The target was an HU family DNA-binding protein from Muribaculaceae.

Target sequence: MEQAQSIIHAVAERLGRSNNDIATLIDAFSAEIGKALAAEDTVAIPGFGTLSARKETEHIVTDLSTGKRMLMPPSIVSQFKPGSRLIKAIQQ

Starting binder sequence: SELDDIDEDELEEELKEVKKEVEEVEEELEEAGEDELADELKKSSRVYLRFAKKARKWKSKKARKEAYLITIGLNEGLIEEYKEEIEEALS

This is the structural model for those sequences.
Amino acid sequence: MEQAQSIIHAVAERLGRSNNDIATLIDAFSAEIGKALAAEDTVAIPGFGTLSARKETEHIVTDLSTGKRMLMPPSIVSQFKPGSRLIKAIQQ
Amino acid sequence: SELDDIDEDELEEELKEVKKEVEEVEEELEEAGEDELADELKKSSRVYLRFAKKARKWKSKKARKEAYLITIGLNEGLIEEYKEEIEEALS
């Protein structure tokens, strides 16, 4: 959360906009991505990467270190695949 | 600022044009046999166009224009990246 506010401030300063305006844009943008991921769609973000999600049903896993069996509730599993431009930026 | 100089109606026209261009790239991907990439492009563009559609209800003209510009830029970026995929598929 602190890092998100720092990003909002940096973007607002760079664009000459208020923090509230940038936060509104980010919230609306994130909400639309969330709707797509809830529908199990893939969302490509140009210059960045691709987000996807799938639904996992309730299942049992065994803890390899203890041998204990755990009931895992239904969940959403999300994935991010970085694009080539982002990979290049990270390696510099 | 540059945003104040751009008419909102011009941005809405640009949104229509970029949507049309995305549809053309989708068609080209399908013709190249890249149906999964075409579907990915279509759905990603739809997310951004929905963002712009919701922003149309905002009270601030500046905020609406910014959302339209962001949407146009995102769709232009999709077009550029997916056209590269078409060229790879044809080579």

All structures and changes in binding described here were predicted by calculation, and none was measured.

The first mutant, R50->Y, was strongly disfavored by the calculation. In the starting design, R50 on the binder's second helix formed a salt bridge with target E32, despite lying near the positive target K35. With tyrosine there, the complex could not be modelled reliably. A long, flexible cation probably suited this charged patch better than a bulky neutral ring. The starting design remained the current lead.

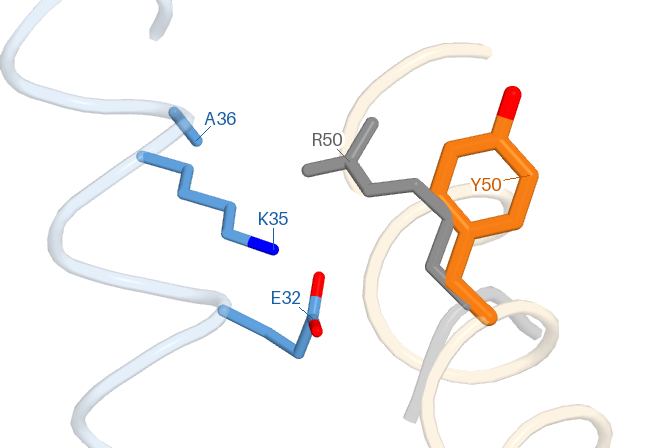
R50->Y is shown near target E32, K35 and A36, with the old side chain in gray, the new one in orange and the target's residues in blue. Throughout, dashed lines are the polar contacts of just the one model drawn; only those that persist from model to model count as bonds in the text.

Y48->F/T71->A was superior by the score and became the current lead. Y48, on the second helix, had touched target F29 and hydrogen-bonded to the backbone of target A44. Phenylalanine gave up that bond but nestled among target F29, V43, I45 and P46. Binder V47 also reached target V43, while binder K54 stopped resting against target E32. Position 71 made no lasting contact in either form, so a better fit of the nonpolar ring was the likelier cause, although the mutations were not tested apart.

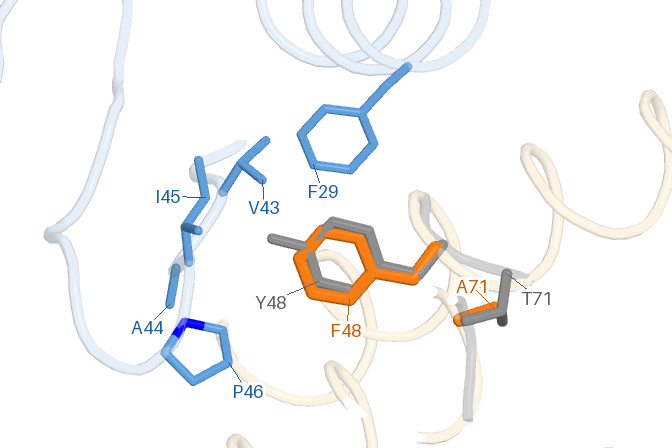
Y48->F/T71->A is shown with target F29, V43, A44, I45 and P46.

Predicted affinity rose again with A63->L, which was carried forward. Alanine, on the binder's third helix, had only grazed target D21 and L25. Leucine lay against both and against target T24 as well. The longer aliphatic side chain apparently filled space along the target helix that a methyl group had left open.

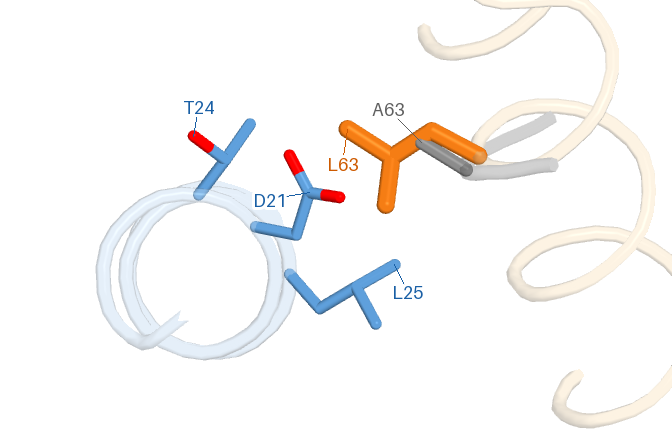
A63->L is shown with target D21, T24 and L25.

E40->Q/K43->Q/R46->L/L78->Y was expected to be a much weaker binder than the current lead and was set aside. On the second helix, Q40 drew back from target T42, Q43 lacked the lysine's salt bridge to target D41, and position 46 stayed out of contact. On the third, Y78 added a hydrogen bond to the backbone of target A44. However, binder Y82 lost that same residue, and binder F48 exchanged target I45 and P46 for I33. The larger ring may have displaced its neighbors, though the missing salt bridge could also have mattered.

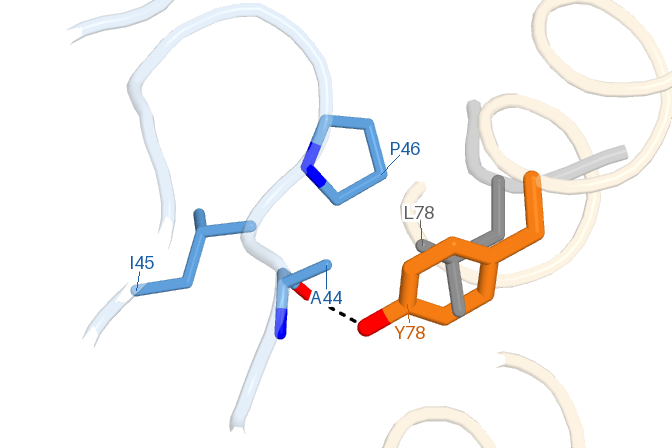
L78->Y is shown with target A44, I45 and P46.

The calculation also heavily disfavored K43->R/R46->K/V47->A/L63->D, and the current lead was kept. No dependable binding geometry emerged. The exchanges at 43 and 46 preserved charge, while A47 shortened a side chain that had touched target E32, I33 and V43. D63 put a carboxylate where leucine had met the acidic target D21 and the hydrophobic target L25, making it a plausible but unproven culprit.

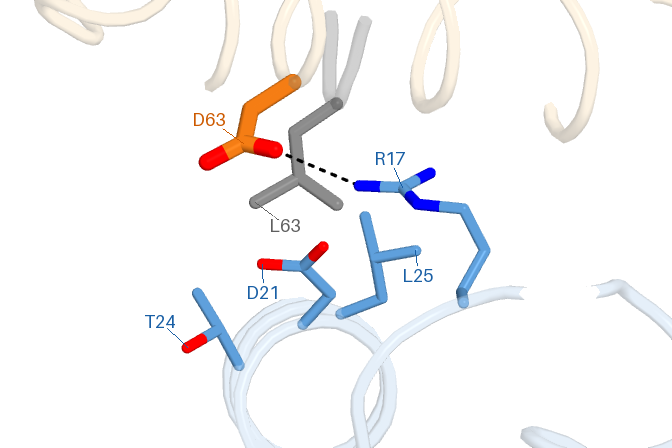
L63->D is shown with target R17, D21, T24 and L25.

L3->D/G77->A/E81->A/Y82->F was inferior by the score and was dropped. L3, in a binder loop, had merely brushed target R17. On the third helix, A77 gained contact with target P46, and F82 still met target A44. The clearest loss was at binder E81, which had leaned on target P46 and hydrogen-bonded to the backbone of target G47. Alanine did neither, which may have outweighed the new contact at 77.

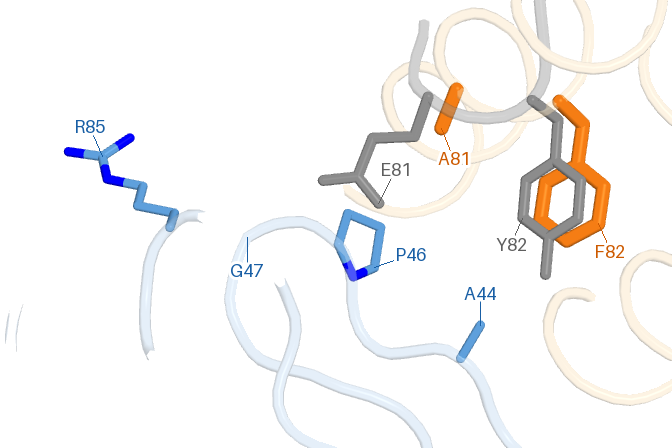
E81->A/Y82->F is shown with target A44, P46, G47 and R85.

F48->Q/E66->K was expected to hurt binding badly and was not adopted. Q48 retained target F29 but lost V43, I45 and P46, leaving a polar amide in a nonpolar site. On the third helix, E66 had paired with target R17. Lysine formed a salt bridge with target D21 instead, but brought its positive charge close to that arginine. Poorer hydrophobic burial and charge repulsion could each have contributed.

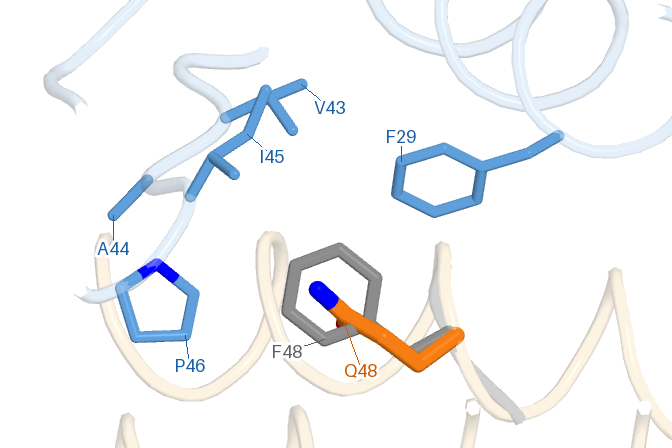
F48->Q is shown with target F29, V43, A44, I45 and P46.

Predicted affinity fell steeply for L78->F/E81->Q, leaving the current lead in place. F78 still covered target A44 and P46, but Q81 lacked the hydrogen bond to target G47 and hardly reached target P46. Binder F48 lost target V43 and P46, and binder Y82 lost target A44. A similar disturbance had accompanied Y78, suggesting that an aromatic ring crowded this corner, although its effect could not be separated from that of Q81.

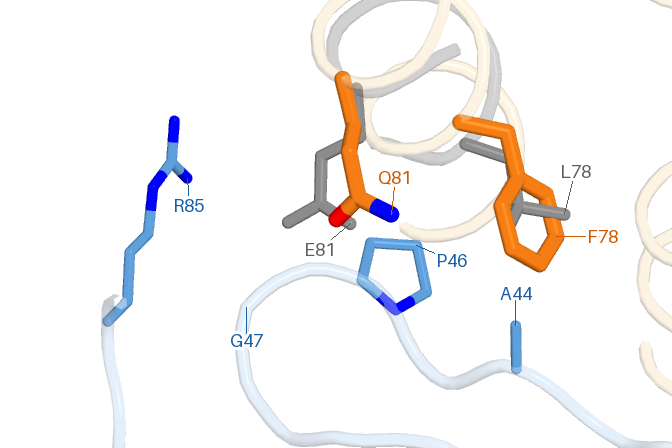
L78->F/E81->Q is shown with target A44, P46, G47 and R85.

E40->Q/K54->R/E66->T/I86->V was favored by the calculation and became the current lead. On the second helix, R54 lay against target A28 and formed a salt bridge with target E32, neither of which the lysine had been doing, while still sitting near target K35. Binder R50 also settled against E32. T66 replaced the salt bridge to target R17 with a hydrogen bond and kept target L25. Q40 held on to target T42, and position 86 remained off the interface. Arginine's reach offered a reasonable explanation, but no mutation could be credited alone.

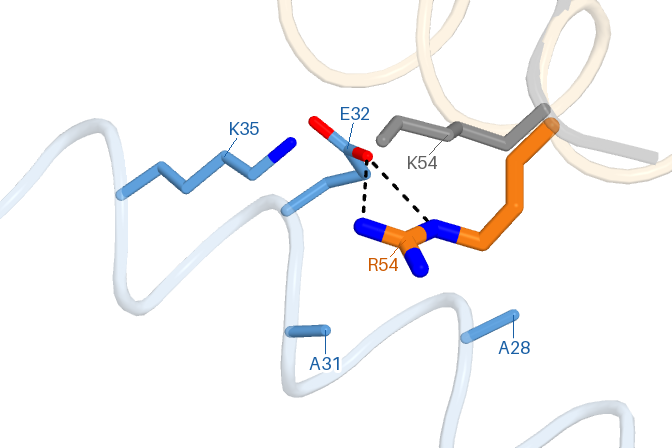
K54->R is shown with target A28, A31, E32 and K35.

V47->L/R54->A/L63->F/L74->R was far inferior by the score and was discarded. The mutant could not be placed on the target with any certainty. A54 removed the arginine that had paired with target E32, and positions 47 and 63 both gained bulk. R74 introduced a charge on the third helix where leucine had rested against target F29 and P46. Burying that charge would probably have been costly, but the individual effects were unresolved.

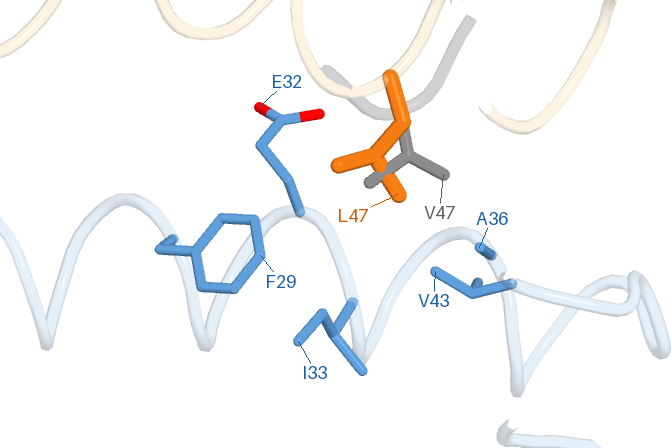
V47->L is shown with target F29, E32, I33, A36 and V43.

F48->K/L74->Y was likewise expected to bind much more weakly, and the current lead stood. Both original side chains had met target F29 and P46, and their replacements yielded no trustworthy model of the complex. A charged amine at 48 and a larger, hydroxyl-bearing ring at 74 were presumably poor matches for this shared hydrophobic surface.

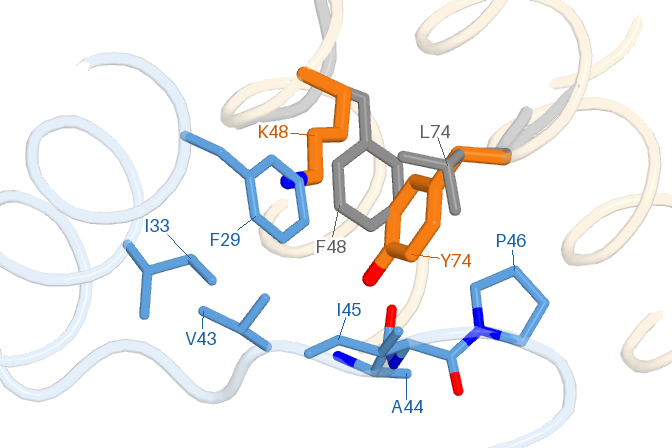
F48->K/L74->Y is shown, laid onto the earlier design's pose, with target F29, I33, V43, A44, I45 and P46.

S44->N/F48->Y/L74->F/E81->D had much lower predicted affinity and was not kept. S44, on the second helix, had hydrogen-bonded to the backbone of both target T42 and A44, whereas asparagine kept only the bond to A44. Y48 regained its own bond to A44 but lost target I45, and F74 preserved the leucine's contacts. The shorter D81 left target P46 and G47 for a salt bridge with target R85. Binder Q40, V47 and Y82 also lost contacts, so the new polar interactions seemed not to compensate for a looser overall fit.

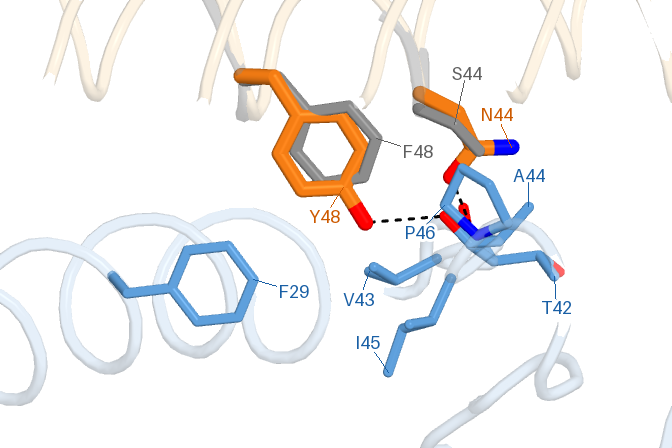
F48->Y/S44->N is shown with target F29, T42, V43, A44, I45 and P46.

K20->E/V47->A was about level by the score, so the current lead was retained. Position 20, on the binder's first helix, did not engage the target with either charge. A47 gave up the valine's contacts with target I33 and V43 and only skimmed target E32 and A36. Meanwhile, binder F51 met target E32, and binder R50 and E81 formed salt bridges with target E32 and R85, respectively, perhaps offsetting the loss.

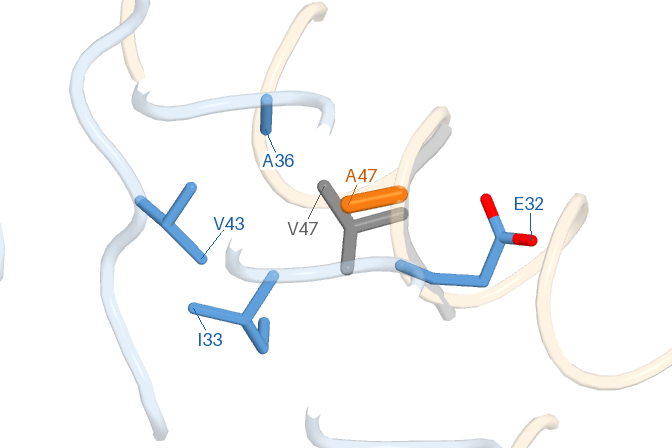
V47->A is shown with target E32, I33, A36 and V43.

The single mutation S44->V was strongly disfavored by the calculation and was rejected. Valine still touched target V43 and A44 but had no hydroxyl to bond with the backbone of target T42 and A44. Contacts also lapsed between binder V47 and target V43, binder L74 and target P46, and binder L78 and target A44. The small polar serine appeared to hold the second helix against the target strand in a way that a branched hydrophobic residue could not.

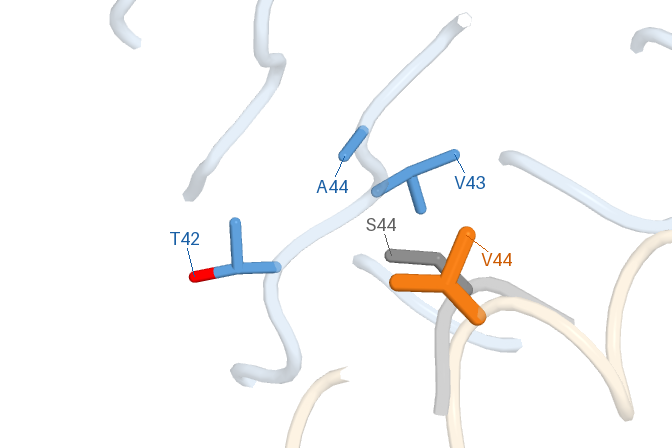
S44->V is shown with target T42, V43 and A44.

L69->Y left predicted affinity essentially unchanged and was not carried forward. Although position 69 lay on the third helix, which supplied much of the interface, neither side chain made persistent contact with the target. The added ring apparently had nothing to engage.

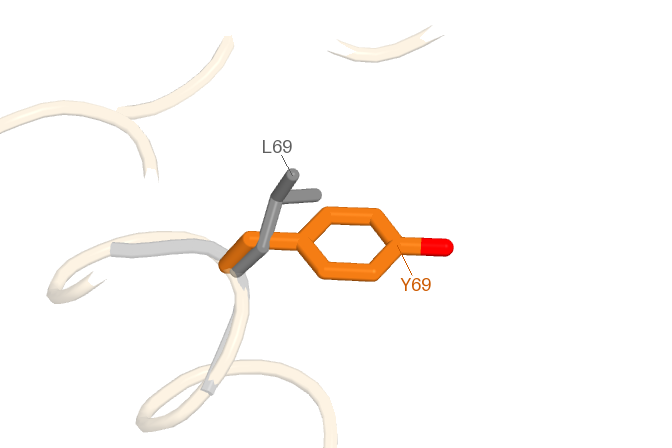
L69->Y is shown, with no target residue close enough to be drawn.

V47->A on its own was expected neither to help nor to hurt, and the current lead kept its valine. Alanine again withdrew from target I33 and V43, while binder F51 picked up target E32. Valine's contacts thus seemed dispensable in this background, which made A47 a less likely cause of the earlier drop in the mutant that also carried D63.

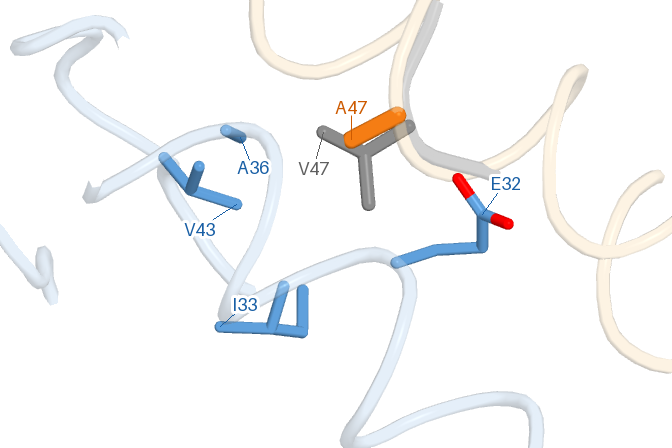
V47->A is shown with target E32, I33, A36 and V43.

V47->L/L78->V was also comparable by the score and did not replace the current lead. L47 kept the valine's contacts and added target F29, while binder F48 lost target I45. V78 still met target A44 and P46. Both sites appeared to accept a modest change in aliphatic size, although opposing effects could have cancelled.

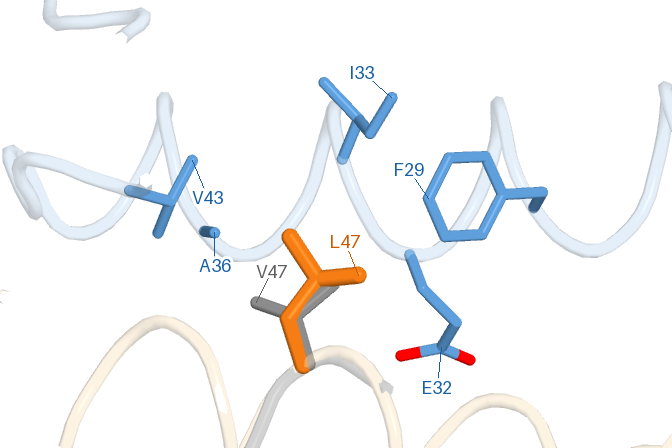
V47->L is shown with target F29, E32, I33, A36 and V43.

Q40->F/K62->Q was expected to be a weaker binder and was set aside. F40 touched target T42 as glutamine had. K62, on the third helix, had lain against target R17 despite their matching charges, and glutamine largely lost that contact. Binder Y82 also parted from target A44. These losses may have outweighed any relief of repulsion, but the contacts did not establish which mutation was responsible.

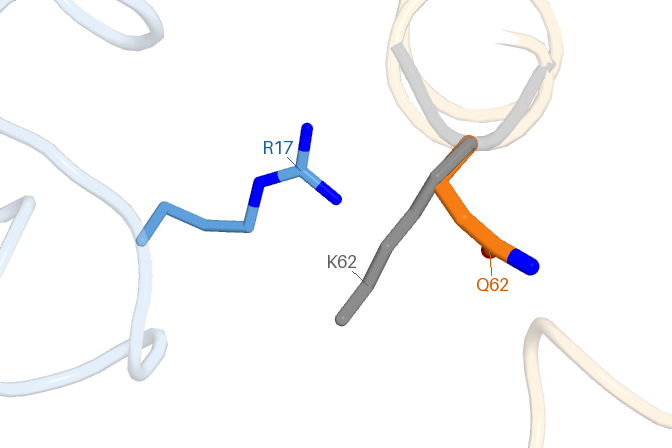
K62->Q is shown with target R17.

The best design overall carried E40->Q/Y48->F/K54->R/A63->L/E66->T/T71->A/I86->V. It was expected to be a far stronger binder than the starting design, and its interface was modelled with confidence.

Final binder sequence: SELDDIDEDELEEELKEVKKEVEEVEEELEEAGEDELADQLKKSSRVFLRFAKRARKWKSKKLRKTAYLIAIGLNEGLIEEYKEEVEEALS

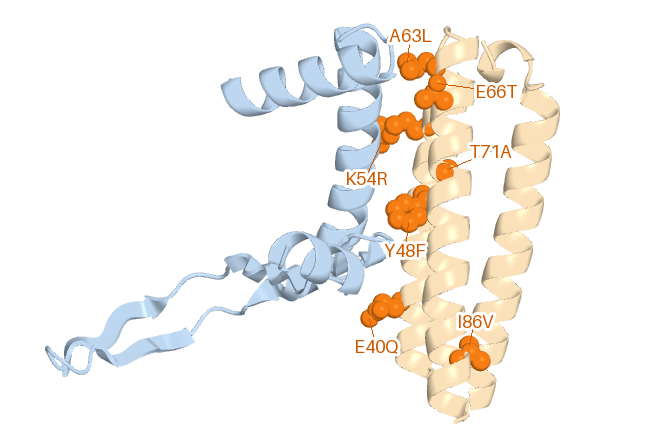
The whole final complex is shown with the target in pale blue, the binder in pale orange and the side chains that differ from the start as orange spheres.

Taken together, the predictions favored a binder that covered the target's hydrophobic surface around F29, I45 and P46 with phenylalanine at 48, flanked by aliphatic residues at 74 and 78. Along the target helix they favored leucine over alanine at 63, against target D21, T24 and L25. Binder F51, W58 and I70 covered the adjoining surface but were never varied. At the polar margins, the preferred binder residues were serine at 44 for the backbone of target T42 and A44, glutamate at 81 for the backbone of target G47, and arginine at 50 and 54 beside target E32. The best design also had K43 paired with target D41, and K62 and T66 next to target R17. Binder position 47 tolerated alanine, valine or leucine, and the changes at 20 and 69 made little difference.

The calculations argued most directly against tyrosine at 50 and valine at 44, each tested alone. On the weaker evidence of combined mutations, they also disfavored polar or charged residues at 48, aspartate at 63, lysine at 66, arginine at 74, aromatic rings at 74 or 78, and replacement of E81.